The target is a DUF4325 domain-containing protein from Eubacteriales: MMDNSIVLEFDKSIPNLAGYEYGVSIYEEQIKGKLDISKNFEIEFPDYIEMIASSFVQGLFSDIVNQIGLANTESRLTIKAATLDIAESIKRKL

The starting binder is a nanobody (VHH): EVQLVESGGGLVQAGGSLRLSCAASGFIFSIHTMYWYRQAPGKEREWVAAIESDGITDYADSVKGRFTISRDNSKNTVYLQMNSLKPEDTAVYYCNVQVLRAGLKPEAYWGQGTQVTVSS

Predicted complex (target, then binder):
């Protein structure tokens, strides 16, 4: 089991994630204060999430990017998702 | 109340084109991401395309280059232009939105669907 990791949880009835404010709310509820962003960290999206809009990604990571910058966020962050393609898609939307 | 109403489906020959429309009401359309999904007989519903409020689009690999999603915020309508249609595109096509309300919990809404049938 990897230290410094969060598995995000959502209502399984929602098929996709969208909205900047919703991204911010998930960050505040599930991520803020629970990861050490001075080290490598991991965020896992559950396998029932197939599509994630760029607005959601922007909201989810906005505070992290403000704190450590985009380059550090990209280098320290590992995304897990249902497929590698989905994980890469999320990371491209930073 | 949120309503999504699809139209424009029909029977078309392989290689042909169709344009689907989804008229939306009951939420602030211009700030929401809109989606098209489809469901073929005996298969799980699958994502097809998305268009965000600022116009950013994304597509499933199976339709990329052939389908174009667009929106007209003045008409509260999202479109799916389907070109170079193949028999495997045969499905009921659904419009979808996740509406974020007070309390920040999204609710999913779906239209009734419109049938697209592509004959060889």
């Amino acid at each position: 089991m990897m230290d410094n990791s969060i598995v995000l949880e959502f209502d399984k009835s929602i098929p996709n994630l969208a909205g900047y404010e919703y991204g911010v709310s998930i960050y505040e509820e599930q991520i803020k204060g629970k990861l050490d962003i001075s080290k490598n960290f991991e965020i896992e999206f559950p396998d029932y999430i197939e599509m994630i809009a760029s607005s959601f990604v922007q909201g989810l990571f906005s505070d992290i990017v403000n704190q450590i910058g985009l380059a550090n966020t990209e280098s320290r962050l590992t995304i897990k998702a249902a497929t590698l393609d989905i994980a890469e898609s999320i990371k491209r939307k930073l | 109340e949120v309503q999504l109403v699809e139209s424009g489906g029909g029977l078309v020959q392989a290689g042909g084109s169709l344009r689907l429309s989804c008229a939306a009401s009951g939420f602030i359309f211009s700030i929401h991401t809109m989606y098209w999904y489809r469901q073929a007989p005996g298969k799980e519903r699958e994502w097809v395309a998305a268009i965000e409020s600022d116009g950013i689009t994304d597509y499933a690999d199976s339709v990329k280059g052939r389908f174009t999603i667009s929106r007209d915020n003045s008409k509260n309508t999202v479109y799916l232009q389907m070109n170079s249609l193949k028999p495997e595109d045969t499905a009921v096509y659904y419009c979808n939105v996740q509406v974020l309300r007070a309390g920040l919990k999204p609710e999913a809404y779906w239209g009734q669907g419109t049938q697209v049938t592509v004959s060889s």

Residues are numbered sequentially along each chain, not by an antibody scheme. The site on the target includes a loop from Ile14 to Gly19, the helix bearing Glu21, Tyr22 and Ser25, a stretch running from Met51 into a helix at Ser54 and Ser55, and Lys93 on another helix. The binder's CDR3, together with its Tyr35, Tyr37 and Trp110, covers the first loop and helix, while CDR2 and framework Trp47 meet the rest. All structures and binding changes here come from a computational model, not from measurement. Each variant is made from, and compared with, the best design so far, called the parent sequence.

The variant with asparagine in place of Asp58 in CDR2 and serine in place of Leu104 in CDR3, modelled with the target, is seemingly a weaker binder. In the parent sequence, Asp58 forms a salt bridge with target Lys93 and Leu104 rests against target Ser25. The variant has no reliably predicted binding arrangement, and this result alone cannot separate the two mutations.

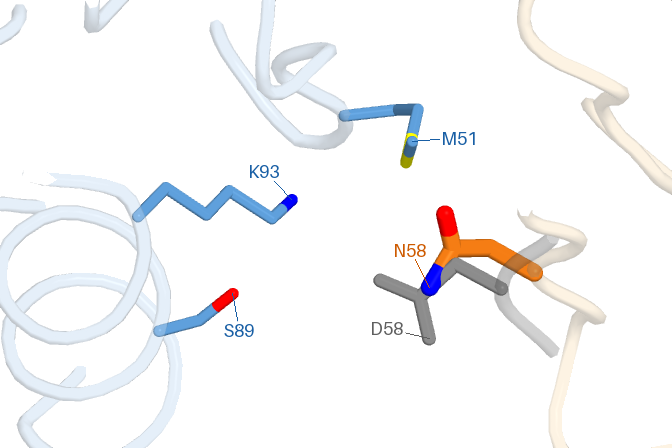
Asparagine in place of binder Asp58, with the old side chain in gray, the new one in orange, and target Met51, Ser89 and Lys93 in blue. Dashes in these pictures mark polar contacts in a single prediction; a bond that most other predictions lack is treated as absent in the text.

Asparagine in place of Asp58, on its own, is predicted to give a poorer binder than the parent sequence. The new contacts are uncertain, but asparagine keeps roughly the shape of aspartate without its charge, which suggests that the charge facing target Lys93 matters.

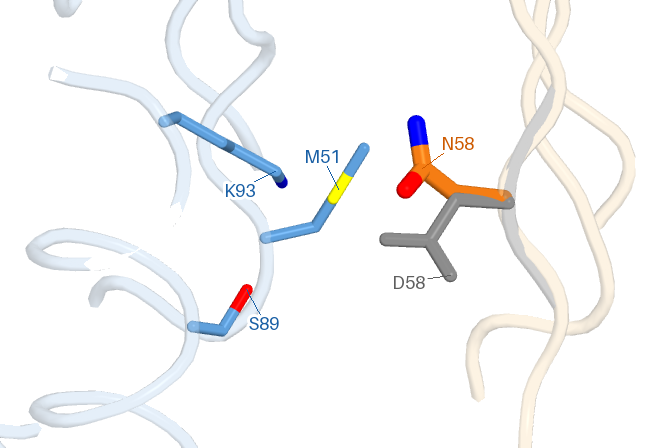
Asparagine in place of binder Asp58, overlaid on the parent pose, with target Met51, Ser89 and Lys93.

With arginine in place of Asp58 and tyrosine in place of Leu104, computed binding is far weaker. Arginine could repel target Lys93, and tyrosine brings a bulky ring to the position beside target Ser25. No dependable complex emerges, and either mutation or both may be responsible.

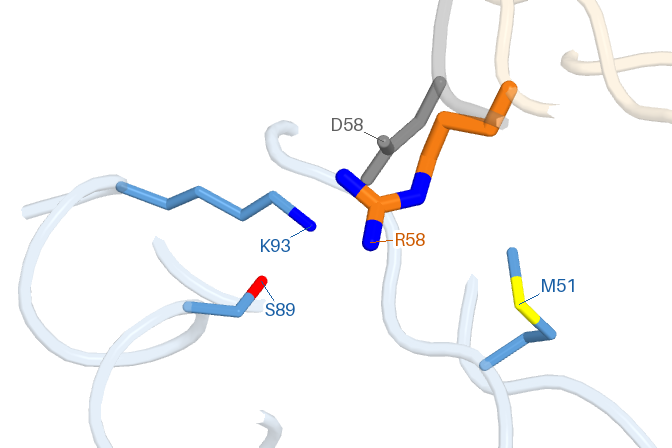
Arginine in place of binder Asp58, with target Met51, Ser89 and Lys93.

The variant with isoleucine in place of both Glu52 in CDR2 and Ala108 in CDR3 is modelled as a far weaker binder. Glu52 hydrogen-bonds to the backbones and side chains of target Ser54 and Ser55, whereas Ala108 only grazes target Ser13 and Pro15. An isoleucine side chain cannot make those bonds, a plausible cost, although the mutations are not separated and the variant's placement is uncertain.

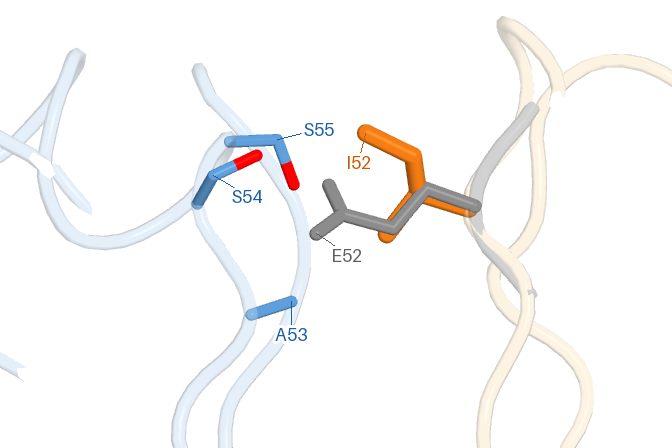
Isoleucine in place of binder Glu52, overlaid on the parent pose, with target Ala53, Ser54 and Ser55.

Isoleucine in place of Thr33 in CDR1 is expected to make a poorer binder. Threonine lightly touches target Ala18, Ala53 and Ser55. The isoleucine contacts are unresolved, but a larger side chain with no hydroxyl may fit this partly polar spot less well.

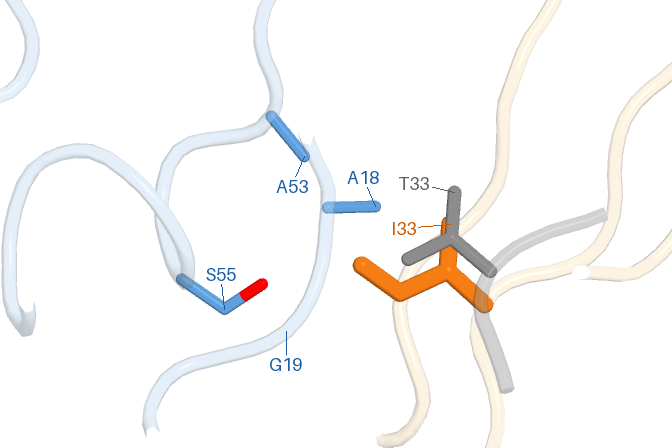
Isoleucine in place of binder Thr33, with target Ala18, Gly19, Ala53 and Ser55.

With asparagine in place of Asp58 and isoleucine in place of Pro106 in CDR3, predicted binding is far weaker. Pro106 lies against target Ile14 and Tyr22 in the parent sequence, while the variant has no clear placement. The loss exceeds that from Asn58 alone, suggesting that proline's packing or its stiffening of the loop also contributes.

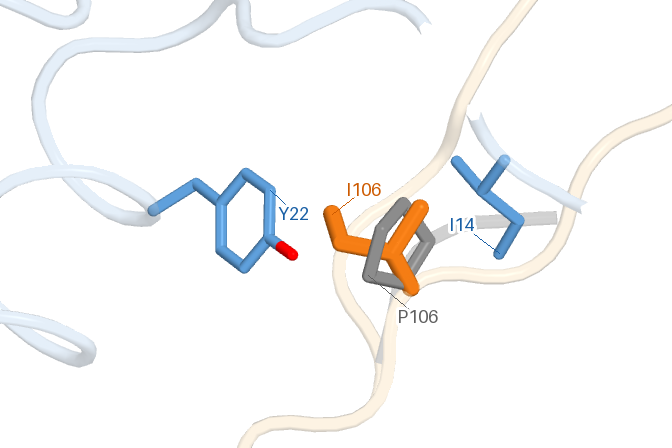
Isoleucine in place of binder Pro106, with target Ile14 and Tyr22.

The variant with serine in place of Glu52 appears, in the model, to be a far weaker binder. Its geometry is uncertain. Serine can form hydrogen bonds, but it is uncharged and probably too short to reach target Ser54 and Ser55 as glutamate does.

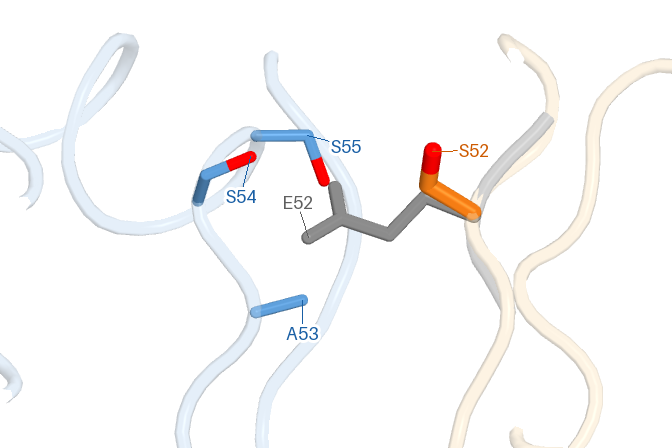
Serine in place of binder Glu52, overlaid on the parent pose, with target Ala53, Ser54 and Ser55.

Aspartate in place of Pro106 is predicted to yield a poorer binder. No firm contacts can be assigned, though a charge is an unlikely partner for target Ile14 and Tyr22. Since nonpolar isoleucine also seems unfavorable here, the shape and rigidity of proline may matter beyond its hydrophobicity.

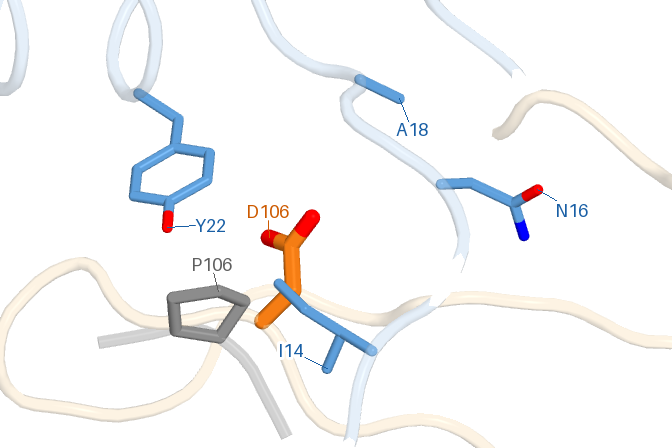
Aspartate in place of binder Pro106, with target Ile14, Asn16, Ala18 and Tyr22.

With glycine in place of Leu104, the modelled association is far weaker. The mutation removes the side chain that meets target Ser25 and may loosen CDR3, although the complex is too uncertain to confirm this explanation.

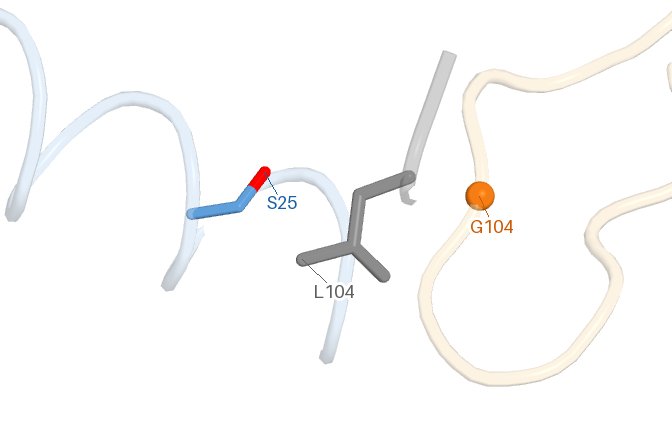
Glycine in place of binder Leu104, with target Ser25.

The variant with proline in place of Leu104 is computed to be a far weaker binder, with no settled position on the target. Proline is nonpolar but restricts the backbone, and may bend the loop away from target Ser25.

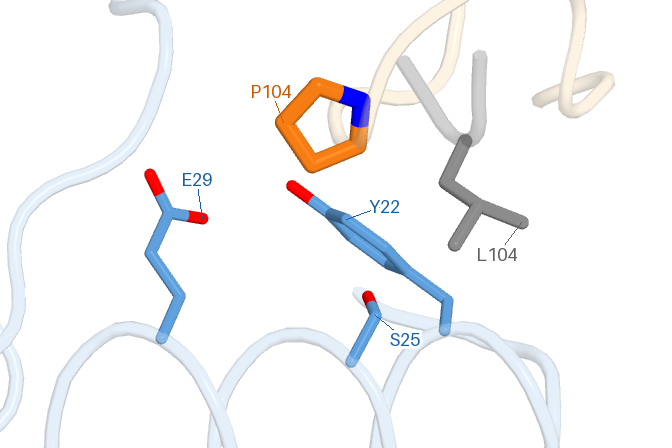
Proline in place of binder Leu104, overlaid on the parent pose, with target Tyr22, Ser25 and Glu29.

Valine in place of Leu104 is predicted to give a far better binder than the parent sequence. Where leucine packs only against target Ser25, valine meets Glu21, Tyr22 and Ser25. Elsewhere, binder Asp58 gains packing against target Met51, and binder Gln98 against target Ile14. A compact, branched side chain seems to let CDR3 settle against the helix without the backbone effects of glycine or proline. Val104 is carried forward.

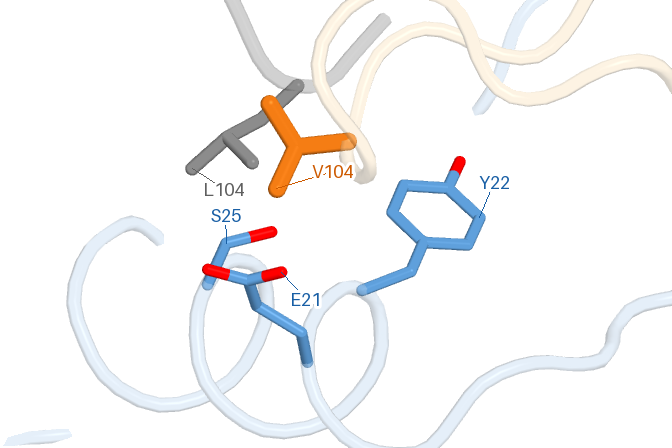
Valine in place of binder Leu104, with target Glu21, Tyr22 and Ser25.

With isoleucine in place of Tyr35 in CDR1 and threonine in place of Glu107 in CDR3, computed binding is stronger. Tyr35 packs against and hydrogen-bonds to target Asn16; isoleucine gives up the bond but touches both Asn16 and Met51. Glu107 only brushes target Ile14, and threonine makes no lasting contact.

Nearby, binder Tyr37 trades packing against target Pro15 for a hydrogen bond to its backbone, and binder Glu52 shifts its packing from target Ala53 to Ser55. Binder Gln98 gains packing against target Asn16, while binder Ala50 loses it against target Met51. Isoleucine's nonpolar fit beside the methionine is one possible explanation, but neither mutation is tested alone. Both enter the parent sequence.

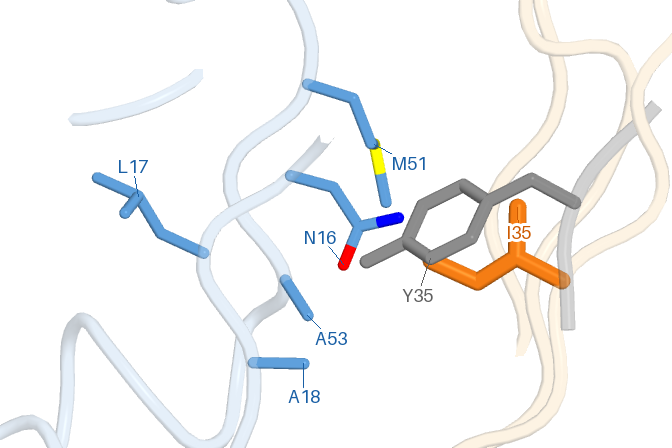
Isoleucine in place of binder Tyr35, with target Asn16, Leu17, Ala18, Met51 and Ala53.

The variant with lysine in place of Thr33, as modelled, is a far weaker binder. Thr33 now sits against target Ala18, and the lysine variant cannot be placed reliably. Together with the earlier isoleucine result, this suggests that there is room here for only a small side chain.

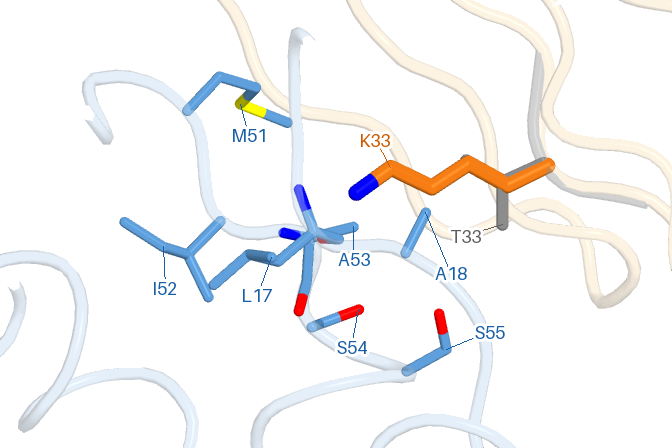
Lysine in place of binder Thr33, overlaid on the parent pose, with target Leu17, Ala18 and Met51 through Ser55.

Glutamine in place of Ile35 is expected to make a far poorer binder. Its contacts are undetermined, but a flexible polar amide probably substitutes badly for isoleucine's compact nonpolar surface against target Asn16 and Met51.

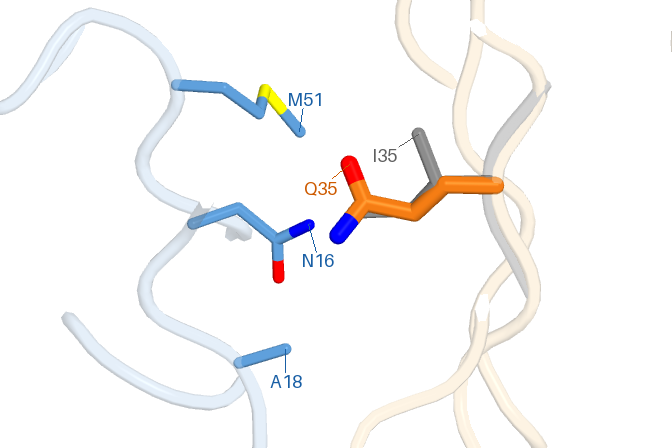
Glutamine in place of binder Ile35, overlaid on the parent pose, with target Asn16, Ala18 and Met51.

With threonine in place of Glu52, predicted binding is far weaker and the complex is poorly defined. Like serine, threonine offers a hydroxyl on a short side chain. The hydrogen bonds to target Ser54 and Ser55 apparently need glutamate's reach, its charge or both, and backbone amides at the start of a helix are classic partners for a carboxylate.

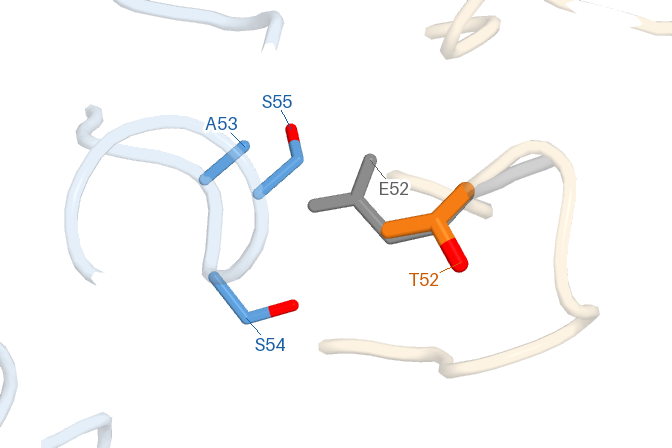
Threonine in place of binder Glu52, overlaid on the parent pose, with target Ala53, Ser54 and Ser55.

The variant with lysine in place of Ala50 in CDR2 and isoleucine in place of Leu100 in CDR3 is modelled as a far weaker binder. Ala50 just reaches target Met51, and Leu100 lies against target Glu21 and Tyr22. Lysine may crowd the methionine, or isoleucine's branching may disturb the helix contact; with paired mutations and no trustworthy structure, the cause remains open.

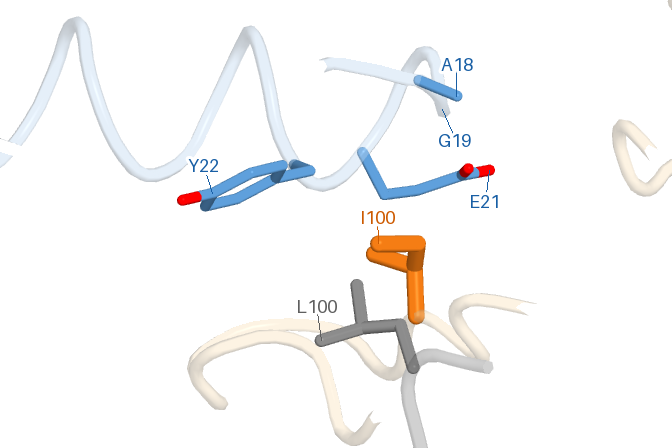
Isoleucine in place of binder Leu100, with target Ala18, Gly19, Glu21 and Tyr22.

Tyrosine in place of Ala108 is predicted to give a better binder. Alanine packs only against target Pro15, whereas tyrosine spans Ile14, Pro15 and Asn16 and hydrogen-bonds to the Asn16 backbone. Binder Gln98 gives up packing against target Pro15 and Asn16, instead meeting Ala18 and bonding to its backbone. A broad ring tipped with a hydroxyl seems to suit a loop that offers both nonpolar surface and polar backbone. Tyr108 joins the parent sequence.

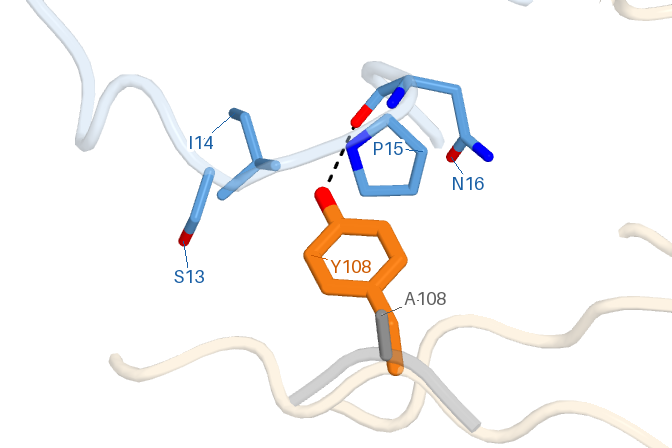
Tyrosine in place of binder Ala108, with target Ser13, Ile14, Pro15 and Asn16.

With lysine in place of Ala50 and arginine in place of Val104, computed binding is far weaker. In the current parent sequence, Ala50 skims target Met51 and Val104 only lightly touches target Tyr22 and Ser25. The long, charged replacements have no dependable contacts. Lys50 also appears in an earlier unfavorable pair, which makes it a suspect, but it is never isolated.

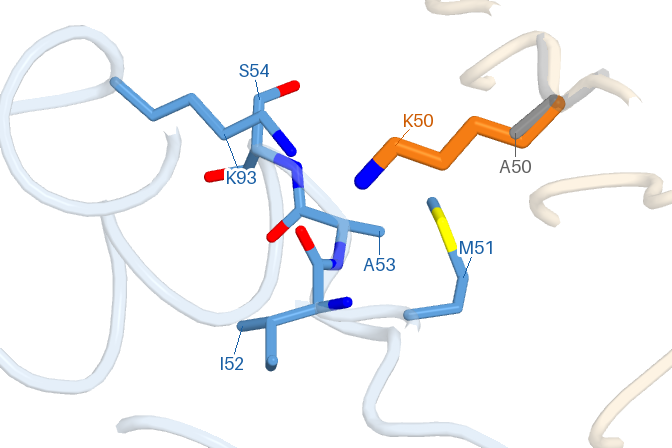
Lysine in place of binder Ala50, overlaid on the parent pose, with target Met51 through Ser54 and Lys93.

The variant with threonine in place of Asp58, modelled with the target, is seemingly a far weaker binder. The salt bridge to target Lys93 disappears, and threonine holds no consistent contact. Binder Thr33 loses a hydrogen bond to target Ser55, and binder Glu52 moves its packing from target Ser55 to Ala53. As with asparagine, the missing negative charge is the likely cause, and Asp58 is retained.

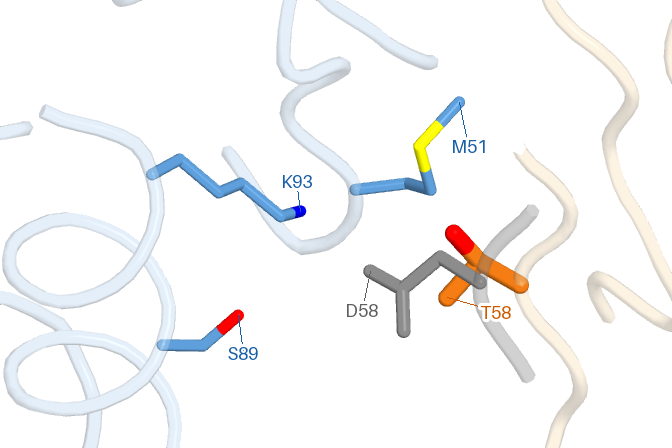
Threonine in place of binder Asp58, with target Met51, Ser89 and Lys93.

The best design overall carries Ile35, Val104, Thr107 and Tyr108, has a confidently modelled interface, and is predicted to bind far better than the starting nanobody: EVQLVESGGGLVQAGGSLRLSCAASGFIFSIHTMIWYRQAPGKEREWVAAIESDGITDYADSVKGRFTISRDNSKNTVYLQMNSLKPEDTAVYYCNVQVLRAGVKPTYYWGQGTQVTVSS

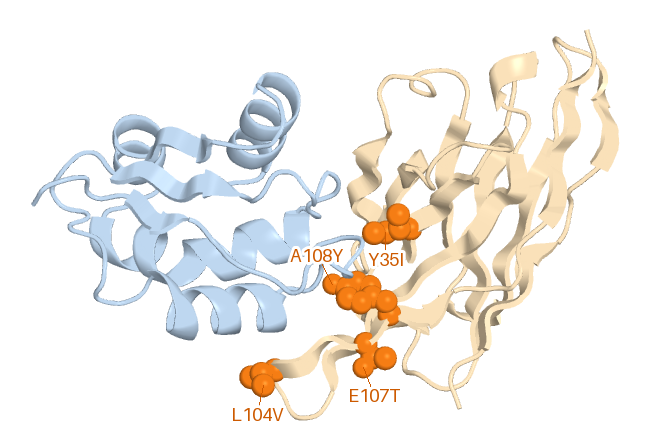
The final complex, with the target in pale blue, the binder in pale orange, and side chains that differ from the start as orange spheres.

For this target, the predictions favor a binder with two acidic anchors in CDR2: Glu52, hydrogen-bonding to target Ser54 and Ser55, and Asp58, paired with target Lys93. Around the target's Ile14 to Ala18 loop, they favor a tyrosine at binder position 108 and a small threonine at 33. Nonpolar Ile35, introduced together with Thr107, spans target Asn16 and Met51. Along the target's Tyr22 helix, the preferred binder residues are a compact valine at 104 and a rigid proline at 106, alongside Leu100. Binder Tyr37, Trp47, Asn96, Gln98 and Trp110 also carry the interface, though no variant tests them.

The predictions argue against removing either acidic anchor, enlarging binder residue 33, putting glutamine at 35, replacing Pro106, or using glycine or proline at 104. Long, positively charged side chains at 50, 58 and 104 also look unfavorable, although that evidence comes only from paired mutations.